# Mutating a nanobody against a bacterial MmcQ/YjbR family DNA-binding protein

Our starting design was a nanobody that sat against a largely helical face of its target, a bacterial MmcQ/YjbR family DNA-binding protein.

Starting nanobody: QVQLVESGGGSVQAGGSLRLSCAASGSTSDIDIIGWYRQAPGKQRELVAAILSYGPPSYADFVKGRFTISRDNAKNTVYLQMNSLKPEDTAVYYCKAIVMDRARGGSSDHYWGQGTQVTVSS

Target: MGYPWLDEYCTAKRGAVRDYKVEWDAVRYLLCDKMFAMRGTEKTGRAIITLKLLPEEGEFLRRQYADIIPGYYMNKQHWNSVYLDGAVPEDVLRGMVDKSYELLLASLTKQQRAQVTGE

Predicted starting complex, target first:
């Protein structure tokens, strides 16, 4: 049940760095020192992954899935949290991870993007 | 840039059906969200249905299973099949695309079609 593939999927993104943030008890997935995903727990102890999306994407997904909520501990306009003990389909969660990475990649400087892509 | 051209609107009796088409052209592989909005006289434009590049379609609550959005990627066309039409569905229907600008900071660019009139008589 859950998403056993998730850690590897995030870490395998080109240029991704995985670290553990002791102060937050959370695993972070970073690109050029900027976070595209954070895996931790929300206040009631449930496991979540928090991902960056276009605000419009977040709104549509939260309409469809009760297990997607506005970002916990983060800017709620772009960040969305997904309960990892919930029912969000794997293909949807993969798409959210991909989009979070793409959005971060698009926010990098031209030089940073070239370093990541080898271009 | 993305251009959207709607078609398929018209007049129909209550209980009838119409199929709207939205032909997309330009940089269509970059579209992140595509869907349909509508605007009745004196009302604000409201979401009808949308497709993200991943996952199943999203529908407004008032659709209640009467409309189906679909996409034909080979034709770069999005359809809205509207069944069991009601007079309350009378509106101009707009196709909308949202594109993340991947080269310029990931902002959202919004593209609208010209709209197509749907009129449902009682």
């Amino acid at each position: 049940m859950g998403y056993p593939w998730l850690d590897e999927y995030c870490t395998a993104k080109r240029g991704a760095v995985r670290d553990y943030k002791v102060e937050w008890d959370a695993v972070r997935y970073l690109l050029c020192d900027k976070m595209f995903a954070m895996r931790g727990t929300e206040k009631t102890g449930r496991a979540i992954i928090t991902l960056k999306l276009l605000p419009e994407e977040g709104e549509f997904l939260r309409r469809q899935y009760a297990d997607i909520i506005p970002g916990y501990y983060m800017n709620k306009q772009h960040w969305n949290s997904v309960y990892l003990d919930g029912a969000v389909p794997e293909d949807v969660l993969r798409g959210m991870v991909d989009k979070s990475y793409e959005l971060l990649l698009a926010s990098l400087t031209k030089q940073q993007r070239a370093q990541v892509t080898g271009e | 840039q993305v251009q959207l051209v709607e078609s398929g609107g018209g007049s129909v009796q209550a209980g009838g059906s119409l199929r709207l088409s939205c032909a997309a052209s330009g940089s269509t592989s970059d579209i992140d969200i595509i869907g349909w909005y509508r605007q009745a006289p004196g009302k604000q434009r409201e979401l009808v249905a949308a497709i993200l590049s991943y996952g199943p379609p999203s529908y407004a609550d008032f659709v209640k299973g009467r409309f189906t959005i679909s996409r034909d990627n080979a034709k770069n066309t999005v359809y809205l099949q509207m069944n069991s039409l009601k007079p309350e569905d009378t509106a101009v229907y707009y196709c909308k695309a949202i594109v993340m600008d991947r080269a310029r900071g990931g902002s959202s660019d919004h593209y609208w079609g010209q709209g197509t009139q749907v009129t449902v008589s009682s």

Nothing was measured at the bench; every structure and outcome here was computed. Numbering runs sequentially along each chain, not by an antibody scheme.

The binder's Ile33, Leu47, Ala50 and Leu52 gathered around target Phe60, while Tyr54 in CDR2 lay against target Leu61, Gly95 and Met96. Salt bridges joined Asp32 in CDR1 to target Lys99, and Arg102 in CDR3 to target Glu102. Each variant was compared with the parent sequence, meaning the best design up to that point, and only improvements were carried forward.

## Gly105→Pro

The modeled complex suggested that Gly105→Pro left binding about unchanged. This CDR3 glycine had shared a backbone hydrogen bond with target Ala106. Proline gave that up but rested against target Ala106 and Ser107, perhaps an even trade.

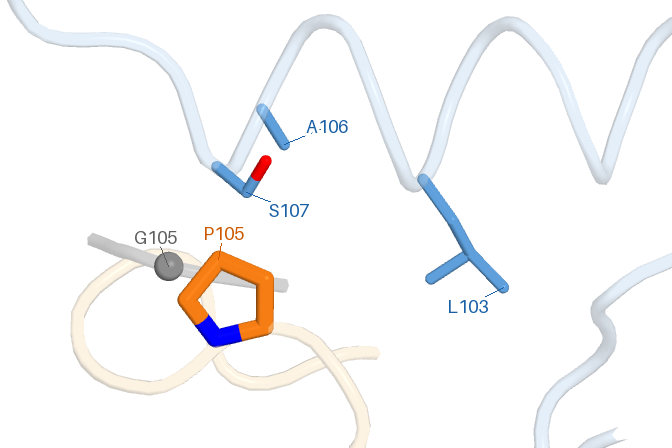
Gly105→Pro, with the old residue in gray, the new in orange, and target Leu103, Ala106 and Ser107 in blue. The close-ups each come from a single predicted structure, whose polar contacts are dashed; some don't hold up in repeat predictions, and the text doesn't count them.

## Leu52→Trp

In predicted binding, Leu52→Trp was a large step backward. Leucine in CDR2 had nestled among target Glu57, Phe60 and Leu61, and with tryptophan the binder could not be placed reliably. Presumably the double ring was too big for that space.

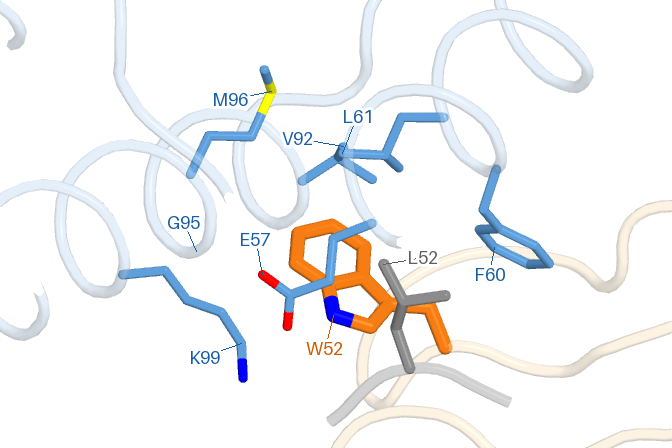
Leu52→Trp beside target Glu57, Phe60 and Leu61.

## Ala103→Lys

Carrying Ala103→Lys, the binder was expected to hold about as well as the parent sequence. Alanine in CDR3 had only grazed target Arg113, and lysine merely brushed that residue and target Ala106, so the position seemed peripheral.

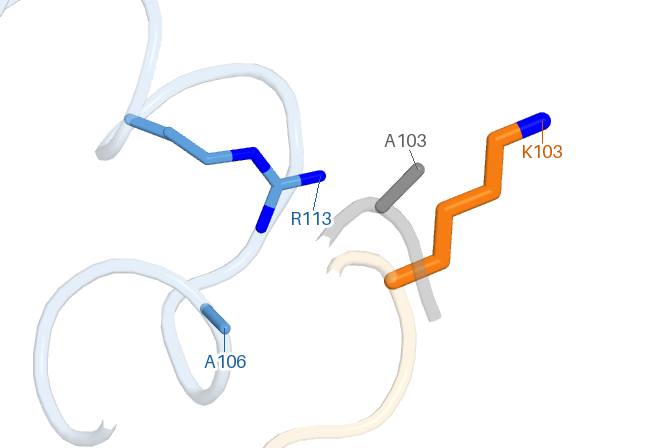
Ala103→Lys near target Ala106 and Arg113.

## Gly105→Lys

Modeling suggested that Gly105→Lys loosened binding. The backbone bond to target Ala106 disappeared, and lysine leaned on target Ser107. It also came near target Lys34, where the two positive charges may have repelled each other.

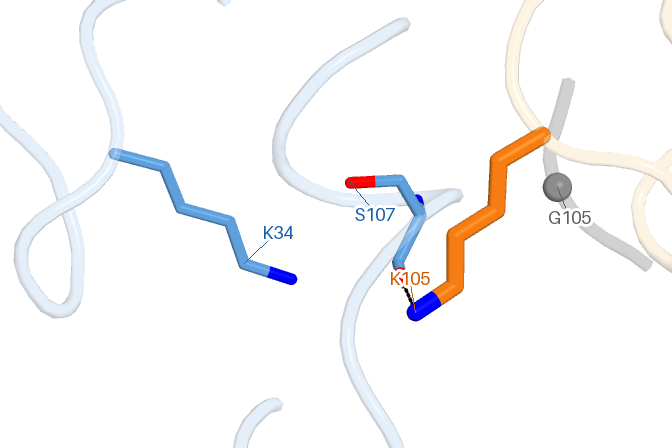
Gly105→Lys with target Lys34 and Ser107, the old binder superimposed on the new pose.

## Arg102→Trp

For computed binding, Arg102→Trp was a major setback. Arginine had paired with target Glu102, despite the like charge of target Lys99 nearby. Tryptophan instead touched target Leu105, Ala106 and Arg113, while binder Leu47 and Met100 lost contact with target Phe60 and Leu54, respectively. The new packing apparently could not replace the salt bridge and the original fit.

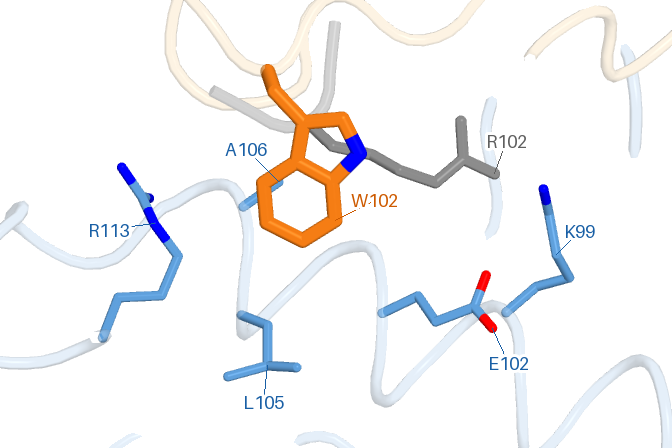
Arg102→Trp among target Lys99, Glu102, Leu105, Ala106 and Arg113.

## Tyr54→Lys

With Tyr54→Lys, the predicted interaction was far weaker than that of the parent sequence. Tyrosine had covered target Leu61, Gly95 and Met96, whereas the variant had no dependable placement. A charge probably suited this nonpolar patch poorly.

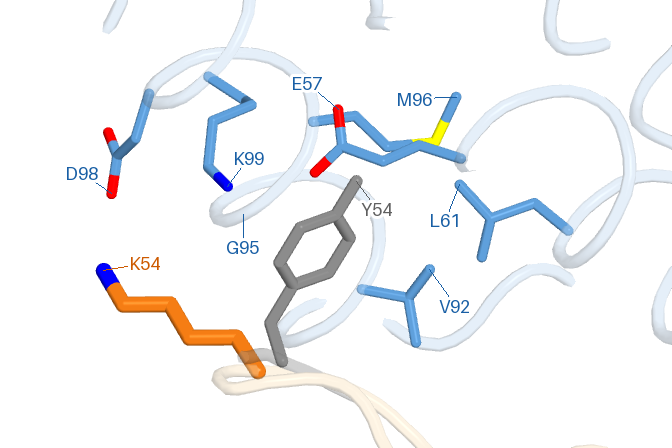
Tyr54→Lys overlaid on the earlier pose, with target Leu61, Gly95, Met96 and Lys99.

## Gly105→Leu

The modeled complex pointed to looser binding with Gly105→Leu. Leucine exchanged the backbone bond to target Ala106 for contact with target Ser107, and the backbone of binder Gly106 bonded to target His78. Evidently a side chain here could be costly even without a charge.

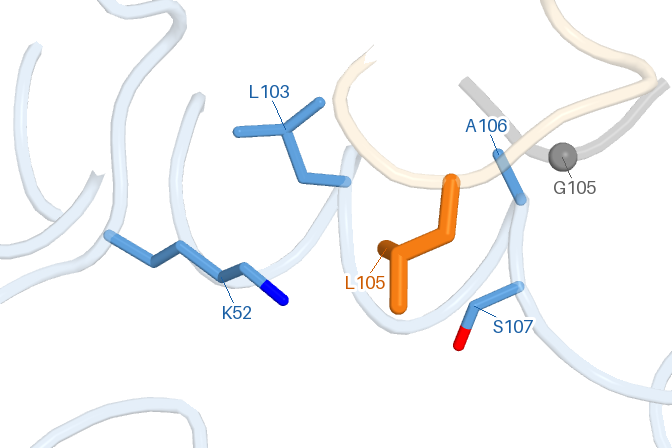
Gly105→Leu near target Lys52, Leu103, Ala106 and Ser107.

## Gly105→Ile

In predicted affinity, Gly105→Ile was a step down from the parent sequence. Like proline, isoleucine lost the backbone bond and touched target Ala106 and Ser107, so those contacts did not explain the difference. Perhaps the loop accommodated a compact ring more easily than a projecting side chain.

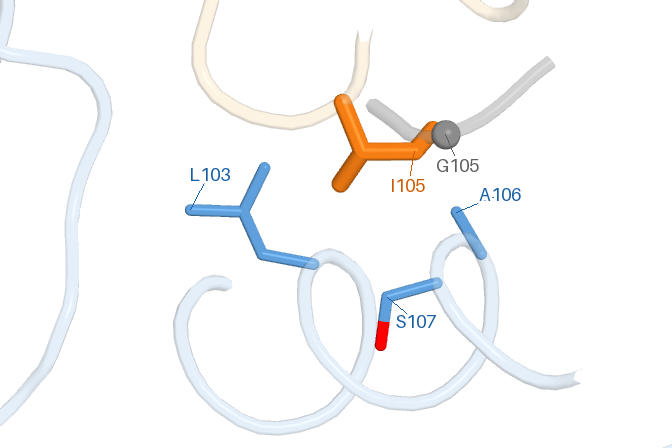
Gly105→Ile beside target Leu103, Ala106 and Ser107.

## Tyr54→Leu

Carrying Tyr54→Leu, the binder roughly matched the parent sequence in computed binding. Leucine stayed against target Leu61 and Gly95 but no longer reached Met96. Binder Ser58 gained a hydrogen bond to target Arg63, which may have helped compensate.

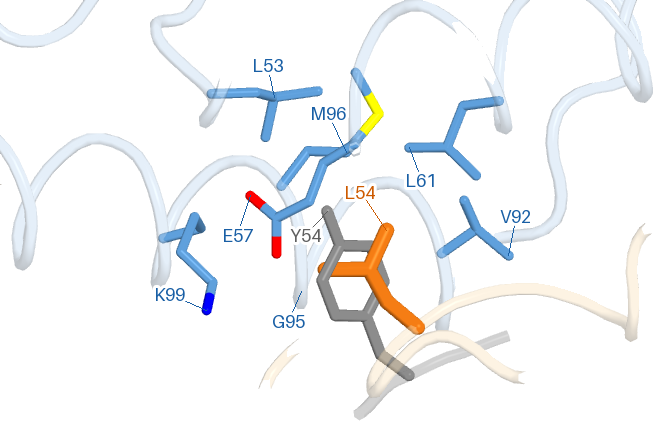
Tyr54→Leu with target Leu61, Gly95 and Met96.

## Tyr54→Phe

The model suggested that Tyr54→Phe tightened binding. The ring kept its contacts with target Leu61, Gly95 and Met96 and added Lys99, although binder Ser108 lost its hydrogen bond to target Glu56. Tyrosine had also reached target Lys99 in variants that did not improve, so a likelier reason was removing a hydroxyl from nonpolar surroundings. Phe54 entered the parent sequence.

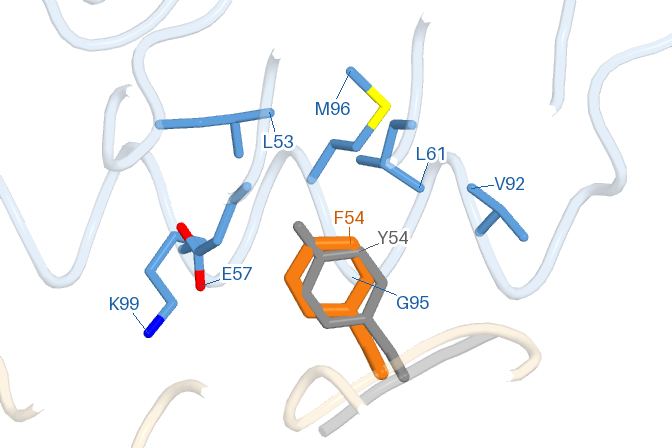
Tyr54→Phe among target Leu61, Gly95, Met96 and Lys99.

## Phe54→Glu

In modeled binding, Phe54→Glu fell far behind the new parent sequence. Phenylalanine had spanned target Leu61, Gly95, Met96 and Lys99, but glutamate yielded no trustworthy arrangement. As with lysine, the cost of burying a charge was a plausible cause.

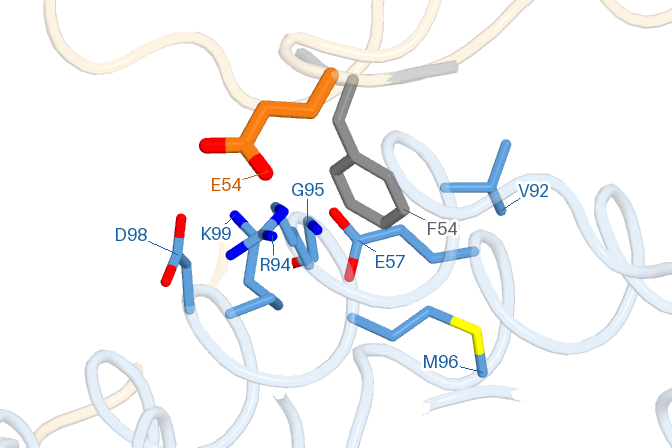
Phe54→Glu overlaid on the earlier pose, with target Val92, Gly95, Met96 and Lys99.

## Asp32→Trp

With Asp32→Trp, the binder formed a stronger predicted interaction. Aspartate had touched target Leu54 and paired with Lys99, but sat close to the target's acidic Glu57 and Glu102. Tryptophan lay against all four, plus target Leu103, and binder Ser53 gained a hydrogen bond to target Lys99. Broader packing and less repulsion probably outweighed the lost salt bridge. Trp32 was kept alongside Phe54.

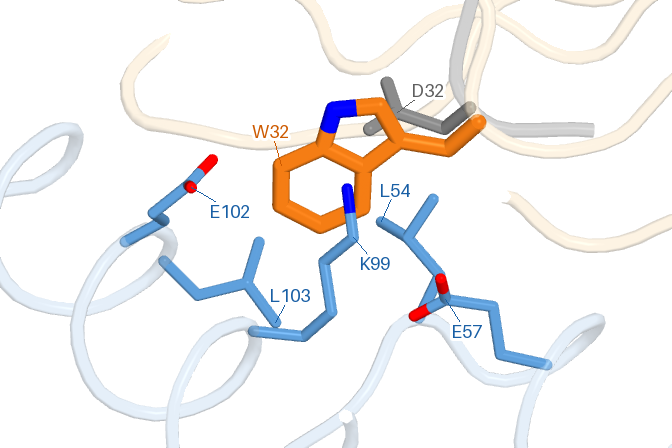
Asp32→Trp with target Leu54, Glu57, Lys99, Glu102 and Leu103.

## Phe54→Leu

Modeling indicated that Phe54→Leu greatly loosened binding. The ring by now touched target Leu61, Val92, Gly95, Met96 and Lys99, and leucine left the binder's placement uncertain. Recall that leucine had earlier matched tyrosine. Here it was compared with phenylalanine, and with binder Trp32 present; either difference might have mattered.

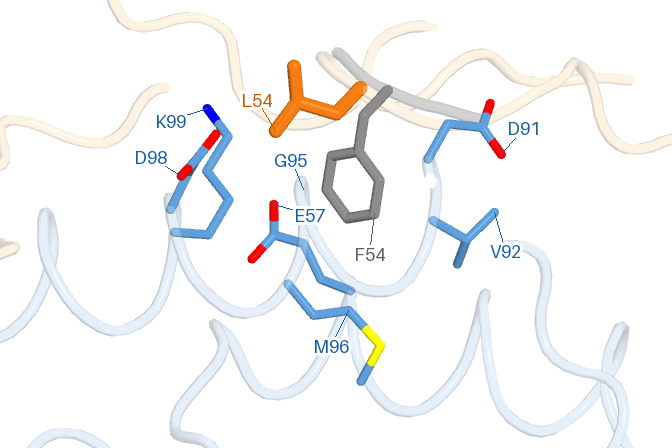
Phe54→Leu overlaid on the earlier pose, with target Val92, Gly95, Met96 and Lys99.

## Pro57→Leu

In predicted binding, Pro57→Leu improved on the parent sequence. In that parent, this CDR2 proline only skimmed target Phe60 and Gln64, and leucine just grazed Gln64, so direct contacts did not explain the gain. Next door, binder Pro56 now met target Leu61 and Val92, hinting that the loop had resettled. Leu57 was carried forward.

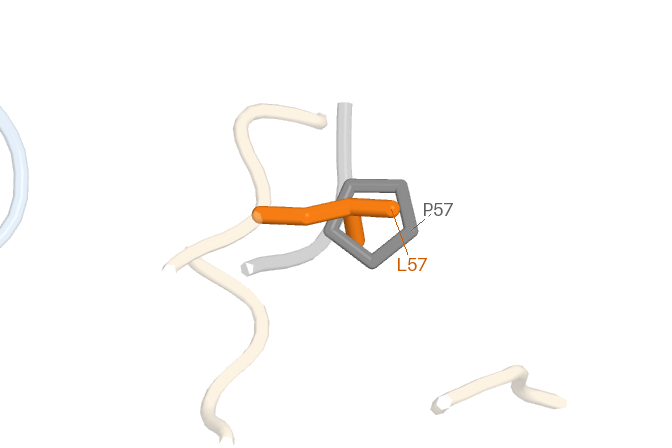
Pro57→Leu, with no target residue close enough to be drawn.

## Gly106→Leu

Carrying Gly106→Leu, the binder was expected to hold far more weakly. This CDR3 glycine had lightly touched target Leu54, Leu103 and Ala106. Leucine pressed against target Lys52, His78 and Leu103, with a backbone hydrogen bond to His78. Those added contacts did not account for the loss; the loop may have needed glycine's small size or flexibility.

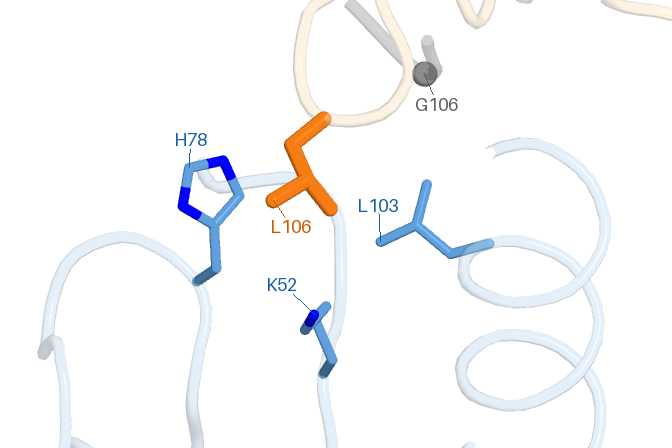
Gly106→Leu with target Lys52, His78 and Leu103, the old binder superimposed on the new pose.

## Ser58→Thr

The modeled complex suggested that Ser58→Thr made little difference to binding. Threonine preserved this CDR2 serine's contact with target Phe60 and added packing and a hydrogen bond with target Gln64. That bond may simply have replaced one to water.

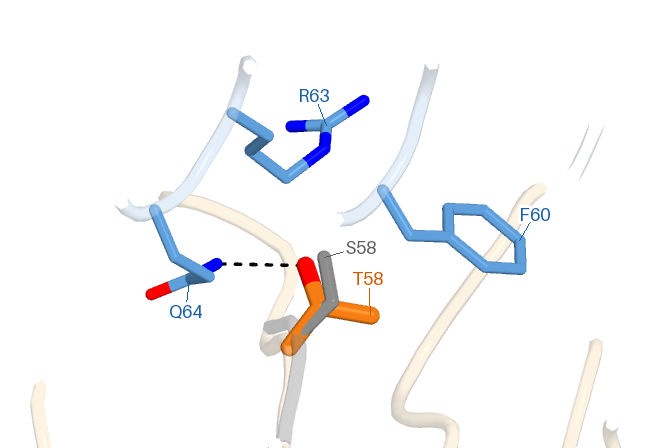
Ser58→Thr beside target Phe60, Arg63 and Gln64.

## His110→Asn

For computed binding, His110→Asn was neither a gain nor a loss. Histidine in CDR3 had leaned on target Glu56 and hydrogen-bonded to it, whereas asparagine made no consistent target contact. That pairing apparently contributed little.

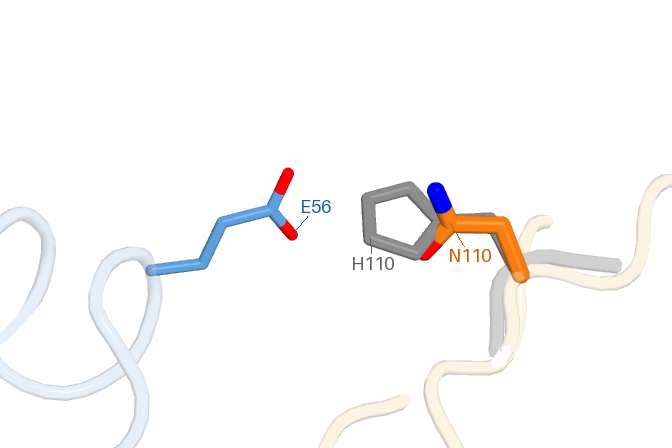
His110→Asn near target Glu56.

## Asp32→Trp + Tyr54→Phe + Pro57→Leu

The best design combined Asp32→Trp + Tyr54→Phe + Pro57→Leu. It was predicted to bind far better than the start, with a confidently modeled interface.

Final nanobody: QVQLVESGGGSVQAGGSLRLSCAASGSTSDIWIIGWYRQAPGKQRELVAAILSFGPLSYADFVKGRFTISRDNAKNTVYLQMNSLKPEDTAVYYCKAIVMDRARGGSSDHYWGQGTQVTVSS

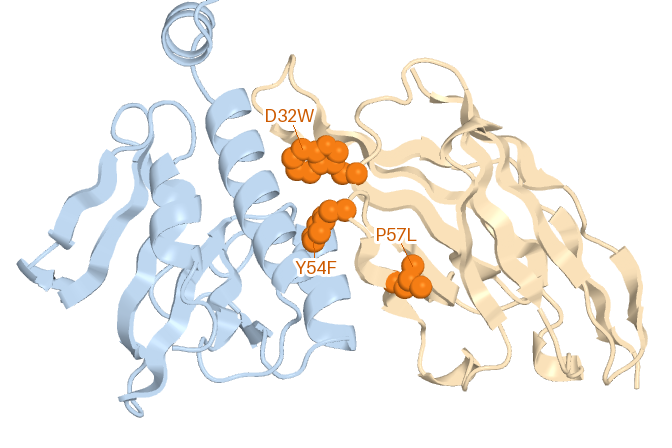
The final complex, with the target in pale blue, the binder in pale orange and the mutated side chains as orange spheres.

So what did this target want? The predictions favored nonpolar coverage of its helices: tryptophan at binder position 32, reaching target Leu54 and Leu103, and phenylalanine at binder position 54, over target Leu61, Val92, Gly95 and Met96. Binder Ile33, Leu47, Ala50 and Leu52 remained around target Phe60, though only Leu52 was varied. The predictions also favored binder Arg102 opposite target Glu102, and leucine at binder position 57, perhaps for loop shape.

On the binder, they argued against a charge at 54, leucine in place of Phe54, and tryptophan at 52 or 102. In CDR3, they favored glycine or proline at 105 and glycine at 106 over the bulkier residues tried, even when those touched more of the target.